# Substitutions in an antibody Fv against a Sphingomonas cold-shock protein

An aspartate on a strand of the target, a cold-shock protein from Sphingomonas, stands out at this site because both chains of the starting antibody Fv reach it. All structures and binding effects described here are computed rather than measured.

Target sequence: MANFGKITTFDVAKGAGMIQPEKGGNPLRFERSALKWDRSDDPSADQRLTYDDGKDANGNACAVNVQPT

Starting design: VH: EVQLQESGPGLVQPSQSLSITCTVSGFSLTKNSIHWVRQSPGKGLEWLGVIDADGDTTYNAAFISRLSISKDNSKSQVFFKMNSLQTNDTAIYFCVRRDGLDVPIVYWGQGTLVTVSA VL: DVLMTQTPLSLPVSLGDQASISCRSSQTYVDPDFPALLEWYLQKPGQSPKLLIYKTSNRASGVPDRFSGSGSGTDFTLKISRVEAADLGVYYCFQRWQLPYTFGGGTKLEIK

Predicted complex (target, then binder):
């Protein structure tokens, strides 16, 4: 079952951003490398995306395989 | 100049549907999201949902069963439809443009009053 | 849902006073790199809300530096140094870090 969320923050210098799960709960960090992005455009504000649940190197929850819907 | 203008029915009877059109100018709906917010004496300000630049919608779960947002990019119009209105749905309804990931630019329409009365 | 509780409901001031408005969230947000997406709006009578503060502490364009926002975790504050007549109205906090987005109940800043 796919997870849906919205990107509301992306910091180019840090190469990271935040996704808000549509079903609620804490926002999830994602790294630029998690974007499965075949477009030349950067993500837009409030853009709806799909993602998978993941863990970073410290064991914190993050989003991976982030894709346009 | 950025403008958003809501056009709604004013008065609605209970159990009927509400349709509001937000007509925008000075920006493109293909590059901006449009949020809907209402303001009522009983509940204050409530966020209802958003339609993104690609036309995908996210709704407040409290309204998802009766709310539909759509748009026509070529007409610069966003459409808000809510079914099964009751008296506690009386509110001023706003469309709101948001732009920018890091530094938000936020424009509110003037709002349209919808009164639900038997 | 994240409940946003504002205090006080009404804040009477004299012109030139400092004003302080509190917003408390029912759920905490902490991230070392990304501030809470907490906004402050002012709504003057008969007008739509206008953005004052975004990301907890950043002033929106055209907002005077006598407005300052701060906070973390569950506690957020808007301070206004030297209140002017143009500052009177209802202030709302708004959280955008968790869906559905939610507003505080408002604080009316008024002349005592």
């Amino acid at each position: 079952m796919a997870n849906f969320g919205k990107i509301t923050t992306f910091d180019v210098a840090k190469g990271a951003g935040m996704i808000q799960p549509e079903k609620g709960g804490n926002p999830l960090r994602f790294e630029r490398s998690a974007l499965k992005w075949d477009r030349s455009d950067d993500p837009s504000a409030d853009q709806r995306l799909t993602y998978d649940d993941g863990k970073d190197a410290n064991g914190n929850a993050c989003a991976v395989n982030v894709q346009p819907t | 100049e950025v403008q958003l203008q809501e056009s709604g029915p004013g008065l609605v009877q209970p159990s009927q549907s509400l349709s509001i059109t937000c007509t925008v100018s000075g920006f493109s709906l293909t590059k901006n999201s449009i949020h809907w917010v209402r303001q009522s004496p009983g509940k204050g300000l409530e966020w209802l949902g958003v339609i993104d630049a690609d036309g995908d919608t996210t709704y407040n779960a409290a309204f998802i069963s009766r709310l539909s947002i759509s748009k026509d990019n070529s007409k610069s119009q966003v459409f808000f439809k809510m079914n099964s209105l009751q008296t506690n749905d009386t509110a001023i309804y706003f469309c709101v443009r948001r732009d920018g990931l890091d530094v938000p630019i936020v424009y509110w329409g003037q709002g349209t009053l919808v009164t639900v009365s038997a | 849902d994240v409940l946003m509780t504002q205090t006080p409901l009404s804040l009477p001031v004299s012109l030139g006073d400092q004003a302080s408005i509190s917003c408390r969230s029912s759920q905490t947000y902490v991230d070392p790199d990304f501030p809470a997406l907490l906004e402050w709006y002012l709504q003057k009578p008969g007008q739509s809300p206008k953005l004052l503060i975004y990301k907890t502490s950043n002033r929106a364009s055209g907002v005077p530096d006598r407005f300052s926002g701060s906070g973390s975790g569950t506690d957020f504050t808007l301070k206004i140094s030297r209140v002017e007549a143009a500052d009177l109205g209802v202030y709302y906090c708004f959280q955008r870090w968790q869906l559905p987005y939610t507003f505080g109940g408002g604080t009316k800043l008024e002349i005592k």

Numbering runs sequentially along each chain. The aspartate, target D46, hydrogen-bonds to heavy-chain S33 and H35 and forms a salt bridge with light-chain R96. Each trial modifies the best design so far, called the reference, and is compared with it.

1. Light-chain L99N replaces a CDR-L3 leucine that rests against target Q20 and E22. Our calculations indicate that it favors complex formation. The asparagine still packs against target Q20 and adds a hydrogen bond to the E22 backbone, which probably suits this polar patch better than a hydrocarbon does. L99N enters the reference.

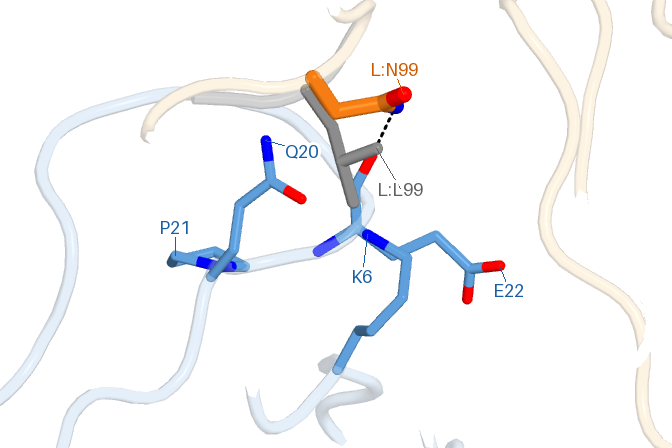
Light-chain L99N is shown with the old side chain in gray, the new one in orange, and target K6, Q20, P21 and E22 in blue. Each close-up shows one of several predicted models, with close polar atoms joined by dashes; the discussion ignores those that don't recur across predictions.

2. Light-chain D33F changes a CDR-L1 aspartate that touches target K14 and forms a salt bridge with R29. Predicted affinity is about level, so the reference stands. The phenylalanine lies against target R29, and its backbone hydrogen-bonds to K14. The new packing may offset the lost charge pair.

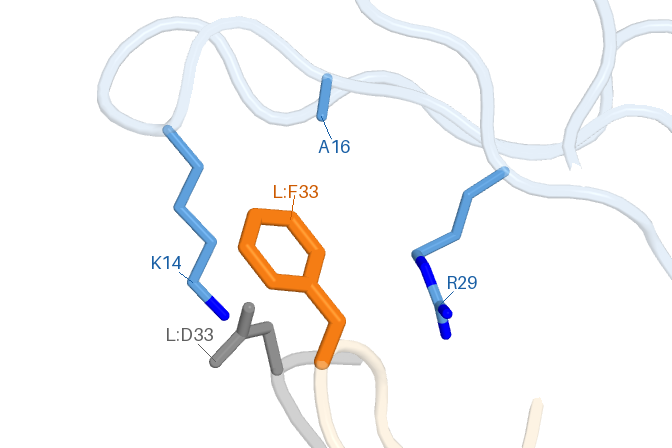
Light-chain D33F is shown with target K14, A16 and R29.

3. Heavy-chain S33N/D54E alters the CDR-H1 serine that hydrogen-bonds to target D46 and a CDR-H2 aspartate that hydrogen-bonds to target Q47. The pair is a large predicted loss for binding and is dropped. The asparagine bonds to the target A45 backbone instead, while the glutamate only grazes target R39 and Q47. Both longer side chains give up their original bonds, and either could be responsible.

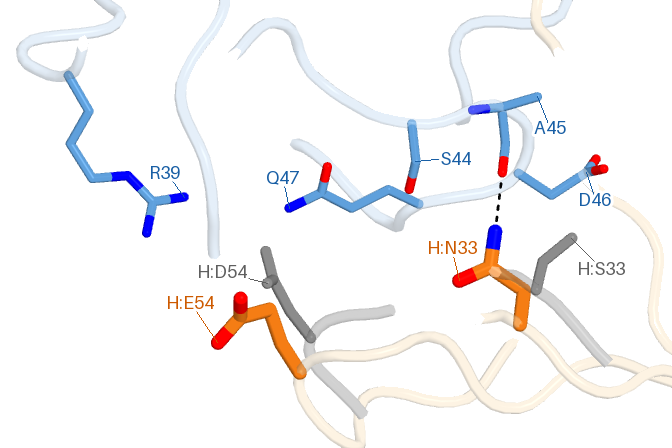
Heavy-chain S33N/D54E is shown with target R39, A45, D46 and Q47.

4. Heavy-chain L101S replaces a CDR-H3 leucine nestled among target I7 to F10 and P43 to A45. The calculations indicate that it disfavors complex formation, and leucine stays. The serine makes no lasting contact with the target, probably because it is too short and polar to fill the space between these two segments.

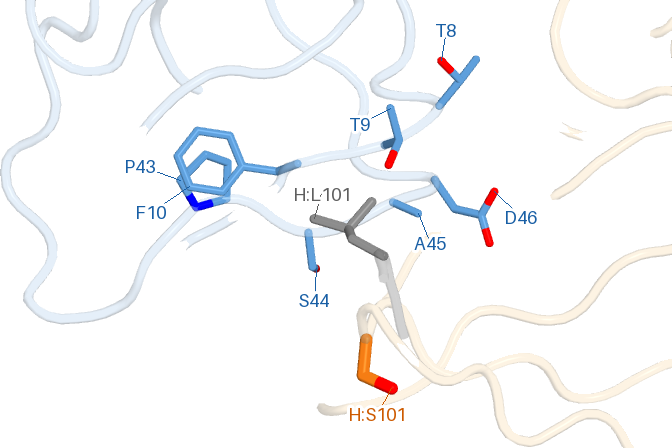
Heavy-chain L101S is shown with target T8 to F10 and P43 to D46.

5. Light-chain R96Y changes the CDR-L3 arginine that pairs with target D46 and hydrogen-bonds to the T8 backbone. Predicted affinity goes down, and arginine is kept. The tyrosine packs against target T8 and hydrogen-bonds to D46, while its backbone bonds to Q20. A neutral hydroxyl seems an incomplete replacement for a positive charge beside the carboxylate.

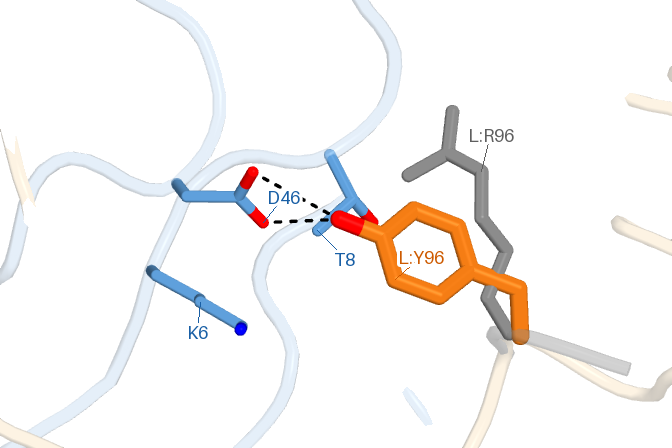
Light-chain R96Y is shown with target K6, T8 and D46.

6. Light-chain R96E puts an acid in place of the same link between target T8 and D46. It is a large predicted loss for binding and is set aside. The variant has no reliably modelled pose, so its contacts cannot be read. Repulsion from target D46 is plausible, and both substitutions at this position fit a preference for positive charge.

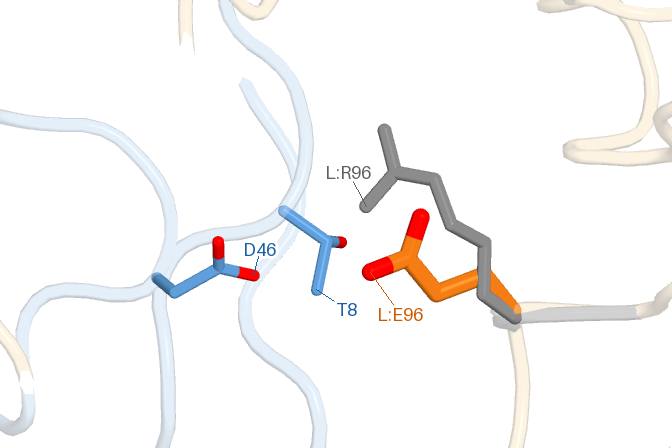
Light-chain R96E is laid onto the reference pose beside target T8 and D46.

7. Heavy-chain D54Y/light-chain Q98T changes the aspartate bonded to target Q47 and a CDR-L3 glutamine whose backbone bonds to target Q20. Our calculations indicate that the pair favors complex formation, and both substitutions enter the reference. The tyrosine packs against target Q47, and the threonine retains the backbone bond. The ring's broader surface may help, though this trial alone cannot assign credit.

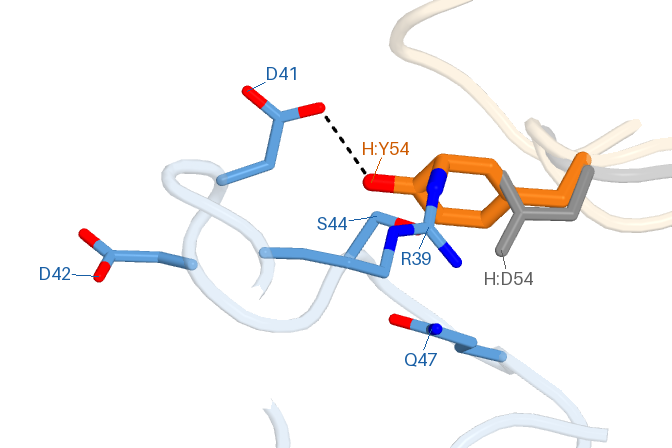
Heavy-chain D54Y is shown with target R39, D41, D42, S44 and Q47.

8. Heavy-chain S33L replaces the serine that touches and hydrogen-bonds to target D46. Predicted affinity falls sharply, so serine stays. The leucine lies against target D46 and Q47, and heavy-chain L101 loses its backbone bonds to target T9 and F10. Like asparagine earlier, leucine gives up the bond to the carboxylate, suggesting that a small hydroxyl fits best.

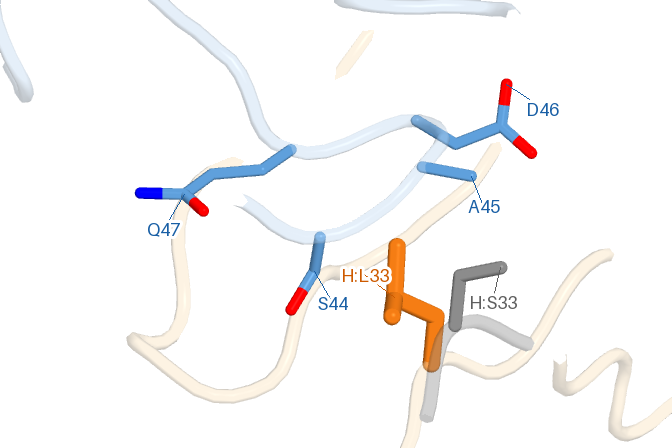
Heavy-chain S33L is shown with target S44, A45, D46 and Q47.

9. Heavy-chain D102L changes a CDR-H3 aspartate that only brushes target F10. It is a large predicted loss for binding and is discarded. No dependable pose emerges, and the aspartate's sparse contacts do not explain the result. It may help shape the loop.

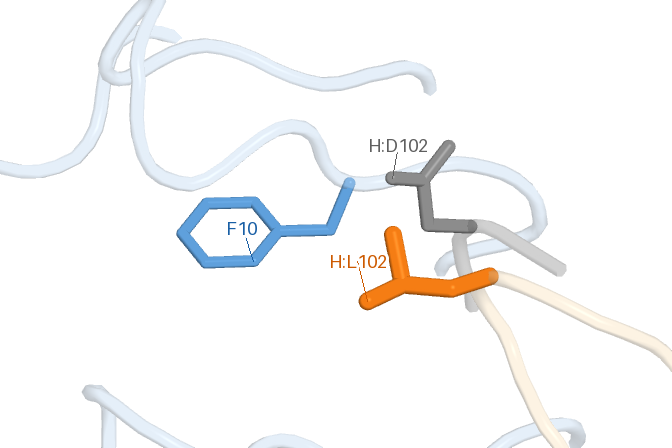
Heavy-chain D102L is shown with target F10.

10. Heavy-chain D52Y replaces a CDR-H2 aspartate that sits against target Q47 and hydrogen-bonds to the R48 backbone. The calculations indicate that it strongly disfavors complex formation, and the reference stands. The variant's placement is too uncertain to interpret. A bulky ring probably cannot reproduce the short carboxylate's approach to the backbone.

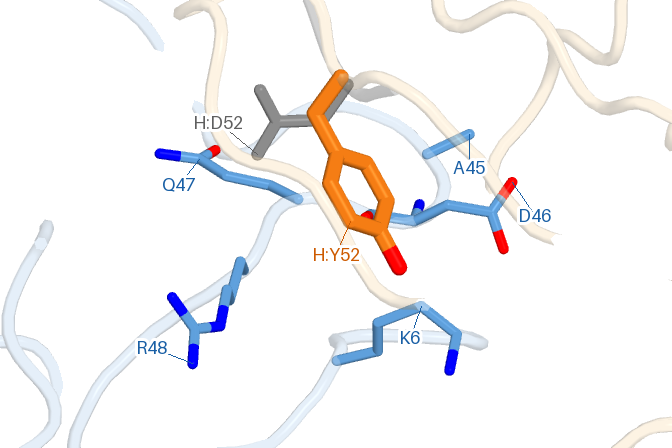
Heavy-chain D52Y is laid onto the reference pose beside target K6 and A45 to R48.

11. Heavy-chain A53V/D102K alters two residues at the fringe of the interface, near target S44 and F10 respectively. Predicted affinity drops steeply, and neither is kept. The valine remains marginal, the lysine finds no stable partner, and heavy-chain L101 loses its backbone bonds to target T9 and F10. Trial 9 makes removal of the aspartate a likely cause, but the valine could contribute.

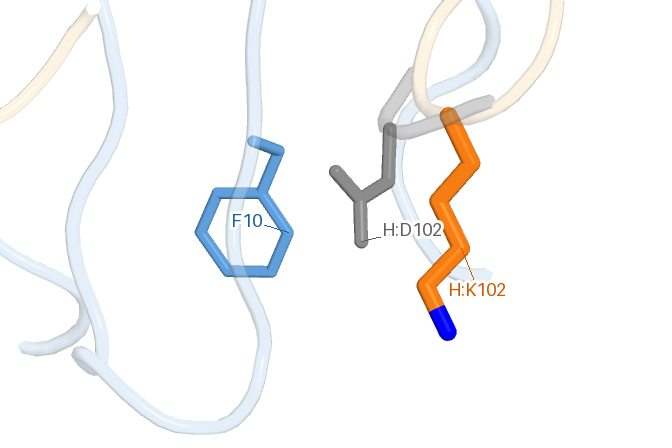
Heavy-chain D102K is shown with target F10.

12. Heavy-chain A53R changes only the CDR-H2 alanine that skims target S44. It is predicted to be roughly binding-neutral, so alanine stays. The arginine also scarcely reaches target S44, while contacts elsewhere are both gained and lost. There appears to be room here but little to engage.

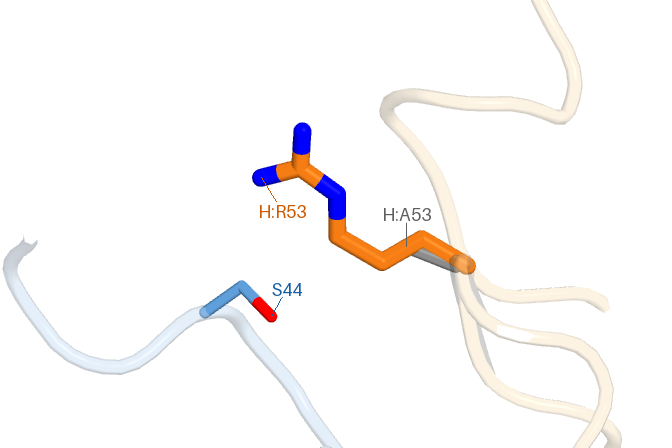
Heavy-chain A53R is shown with target S44.

13. Light-chain T98Q restores glutamine where the threonine's backbone bonds to target Q20. Our calculations indicate that it is about neutral toward complex formation, and threonine remains. The glutamine rests against target G25 instead. Because undoing this half of trial 7 changes little, heavy-chain D54Y probably supplies most of that gain.

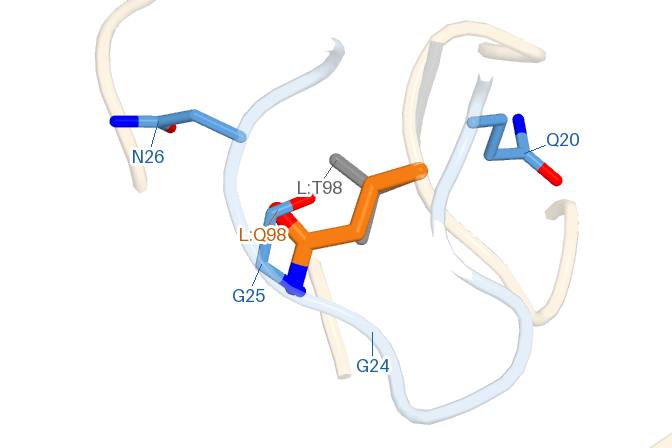
Light-chain T98Q is shown with target Q20, G24, G25 and N26.

14. Heavy-chain G100L adds a side chain to a CDR-H3 glycine in faint contact with target A45. Predicted affinity is far lower, and glycine is retained. The leucine makes no more contact, while neighboring heavy-chain L101 loses its backbone bonds to target T9 and F10. Glycine may permit a loop conformation that positions this neighbor.

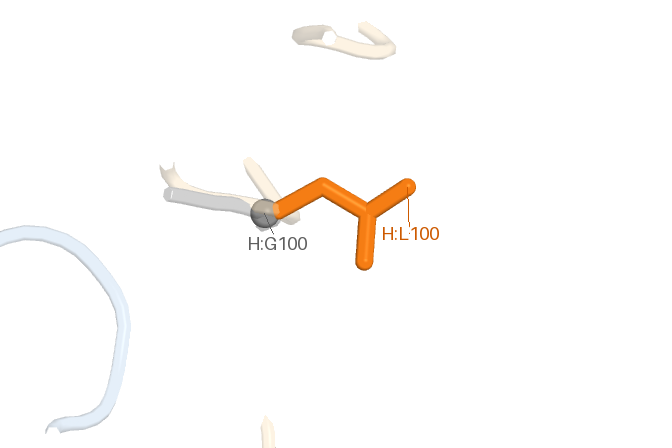
Heavy-chain G100L is shown with no target residue near enough to draw.

15. Light-chain Y101Q replaces a CDR-L3 tyrosine that lies against target K6 and Q20 and hydrogen-bonds to D46. It is a predicted gain for binding and enters the reference. The glutamine only grazes target K6 and Q20, so its own contacts do not explain the gain. The smaller residue may let the loop resettle, since the light-chain R96 backbone now bonds to target Q20, and light-chain T98 to the target G25 backbone.

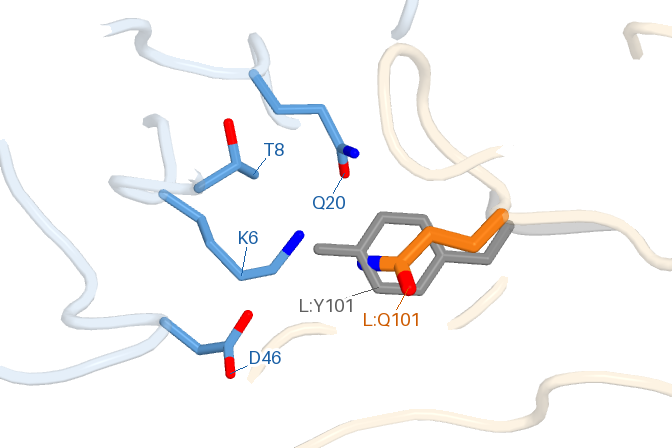
Light-chain Y101Q is shown with target K6, T8, Q20 and D46.

16. Light-chain T98Q/N99L restores two starting residues in place of those bonded to the backbones of target G25 and E22. The calculations indicate that the pair strongly disfavors complex formation, and it is dropped. The glutamine touches target G25 and bonds through its backbone to Q20, while the leucine packs against target Q20 and E22. Losing both bonds to the target backbone is the likely cost. Trial 1 points toward N99L, but the threonine has acquired its bond since trial 13, so either substitution may matter.

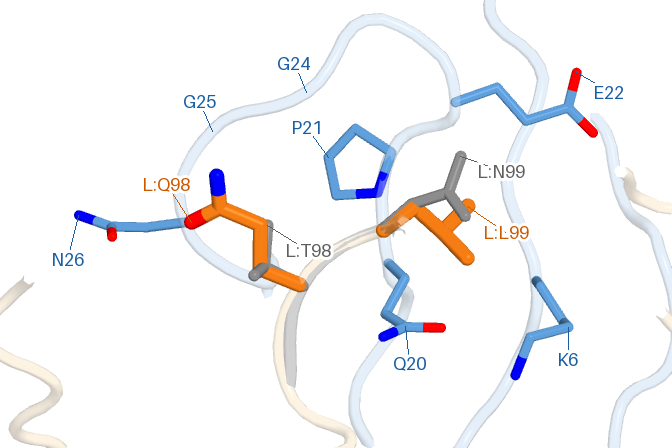
Light-chain T98Q/N99L is shown with target Q20, E22, G25 and their neighbors.

The best design overall comes from trial 15 and carries heavy-chain D54Y and light-chain Q98T/L99N/Y101Q. Its predicted binding is far better than that of the starting design, and its interface is modelled with confidence.

Final design: VH: EVQLQESGPGLVQPSQSLSITCTVSGFSLTKNSIHWVRQSPGKGLEWLGVIDAYGDTTYNAAFISRLSISKDNSKSQVFFKMNSLQTNDTAIYFCVRRDGLDVPIVYWGQGTLVTVSA VL: DVLMTQTPLSLPVSLGDQASISCRSSQTYVDPDFPALLEWYLQKPGQSPKLLIYKTSNRASGVPDRFSGSGSGTDFTLKISRVEAADLGVYYCFQRWTNPQTFGGGTKLEIK

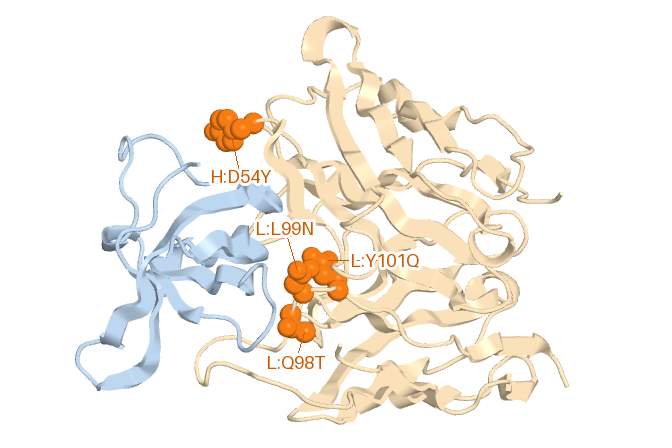
The final complex is shown with the target in pale blue, the binder in pale orange, and the side chains that differ from the start as orange spheres.

The predictions favor a binder that meets target D46 with a small hydroxyl at heavy-chain 33 and a positive charge at light-chain 96. They favor a hydrophobic side chain at heavy-chain 101, between the target segments around T9 and S44, with glycine before it and aspartate after it. Near target Q47 and R48, the preferred combination is a short hydrogen-bond acceptor at heavy-chain 52 and, probably, an aromatic ring at heavy-chain 54.

Along target Q20 to G25, the predictions favor compact polar residues that reach the backbone, especially asparagine at light-chain 99, along with glutamine over tyrosine at light-chain 101. Light-chain 33 tolerates phenylalanine and heavy-chain 53 tolerates arginine, without predicted benefit. The changes to avoid are added bulk at heavy-chain 33, 52 or 100, a small polar residue at heavy-chain 101, and removal or reversal of the charge at light-chain 96 or heavy-chain 102.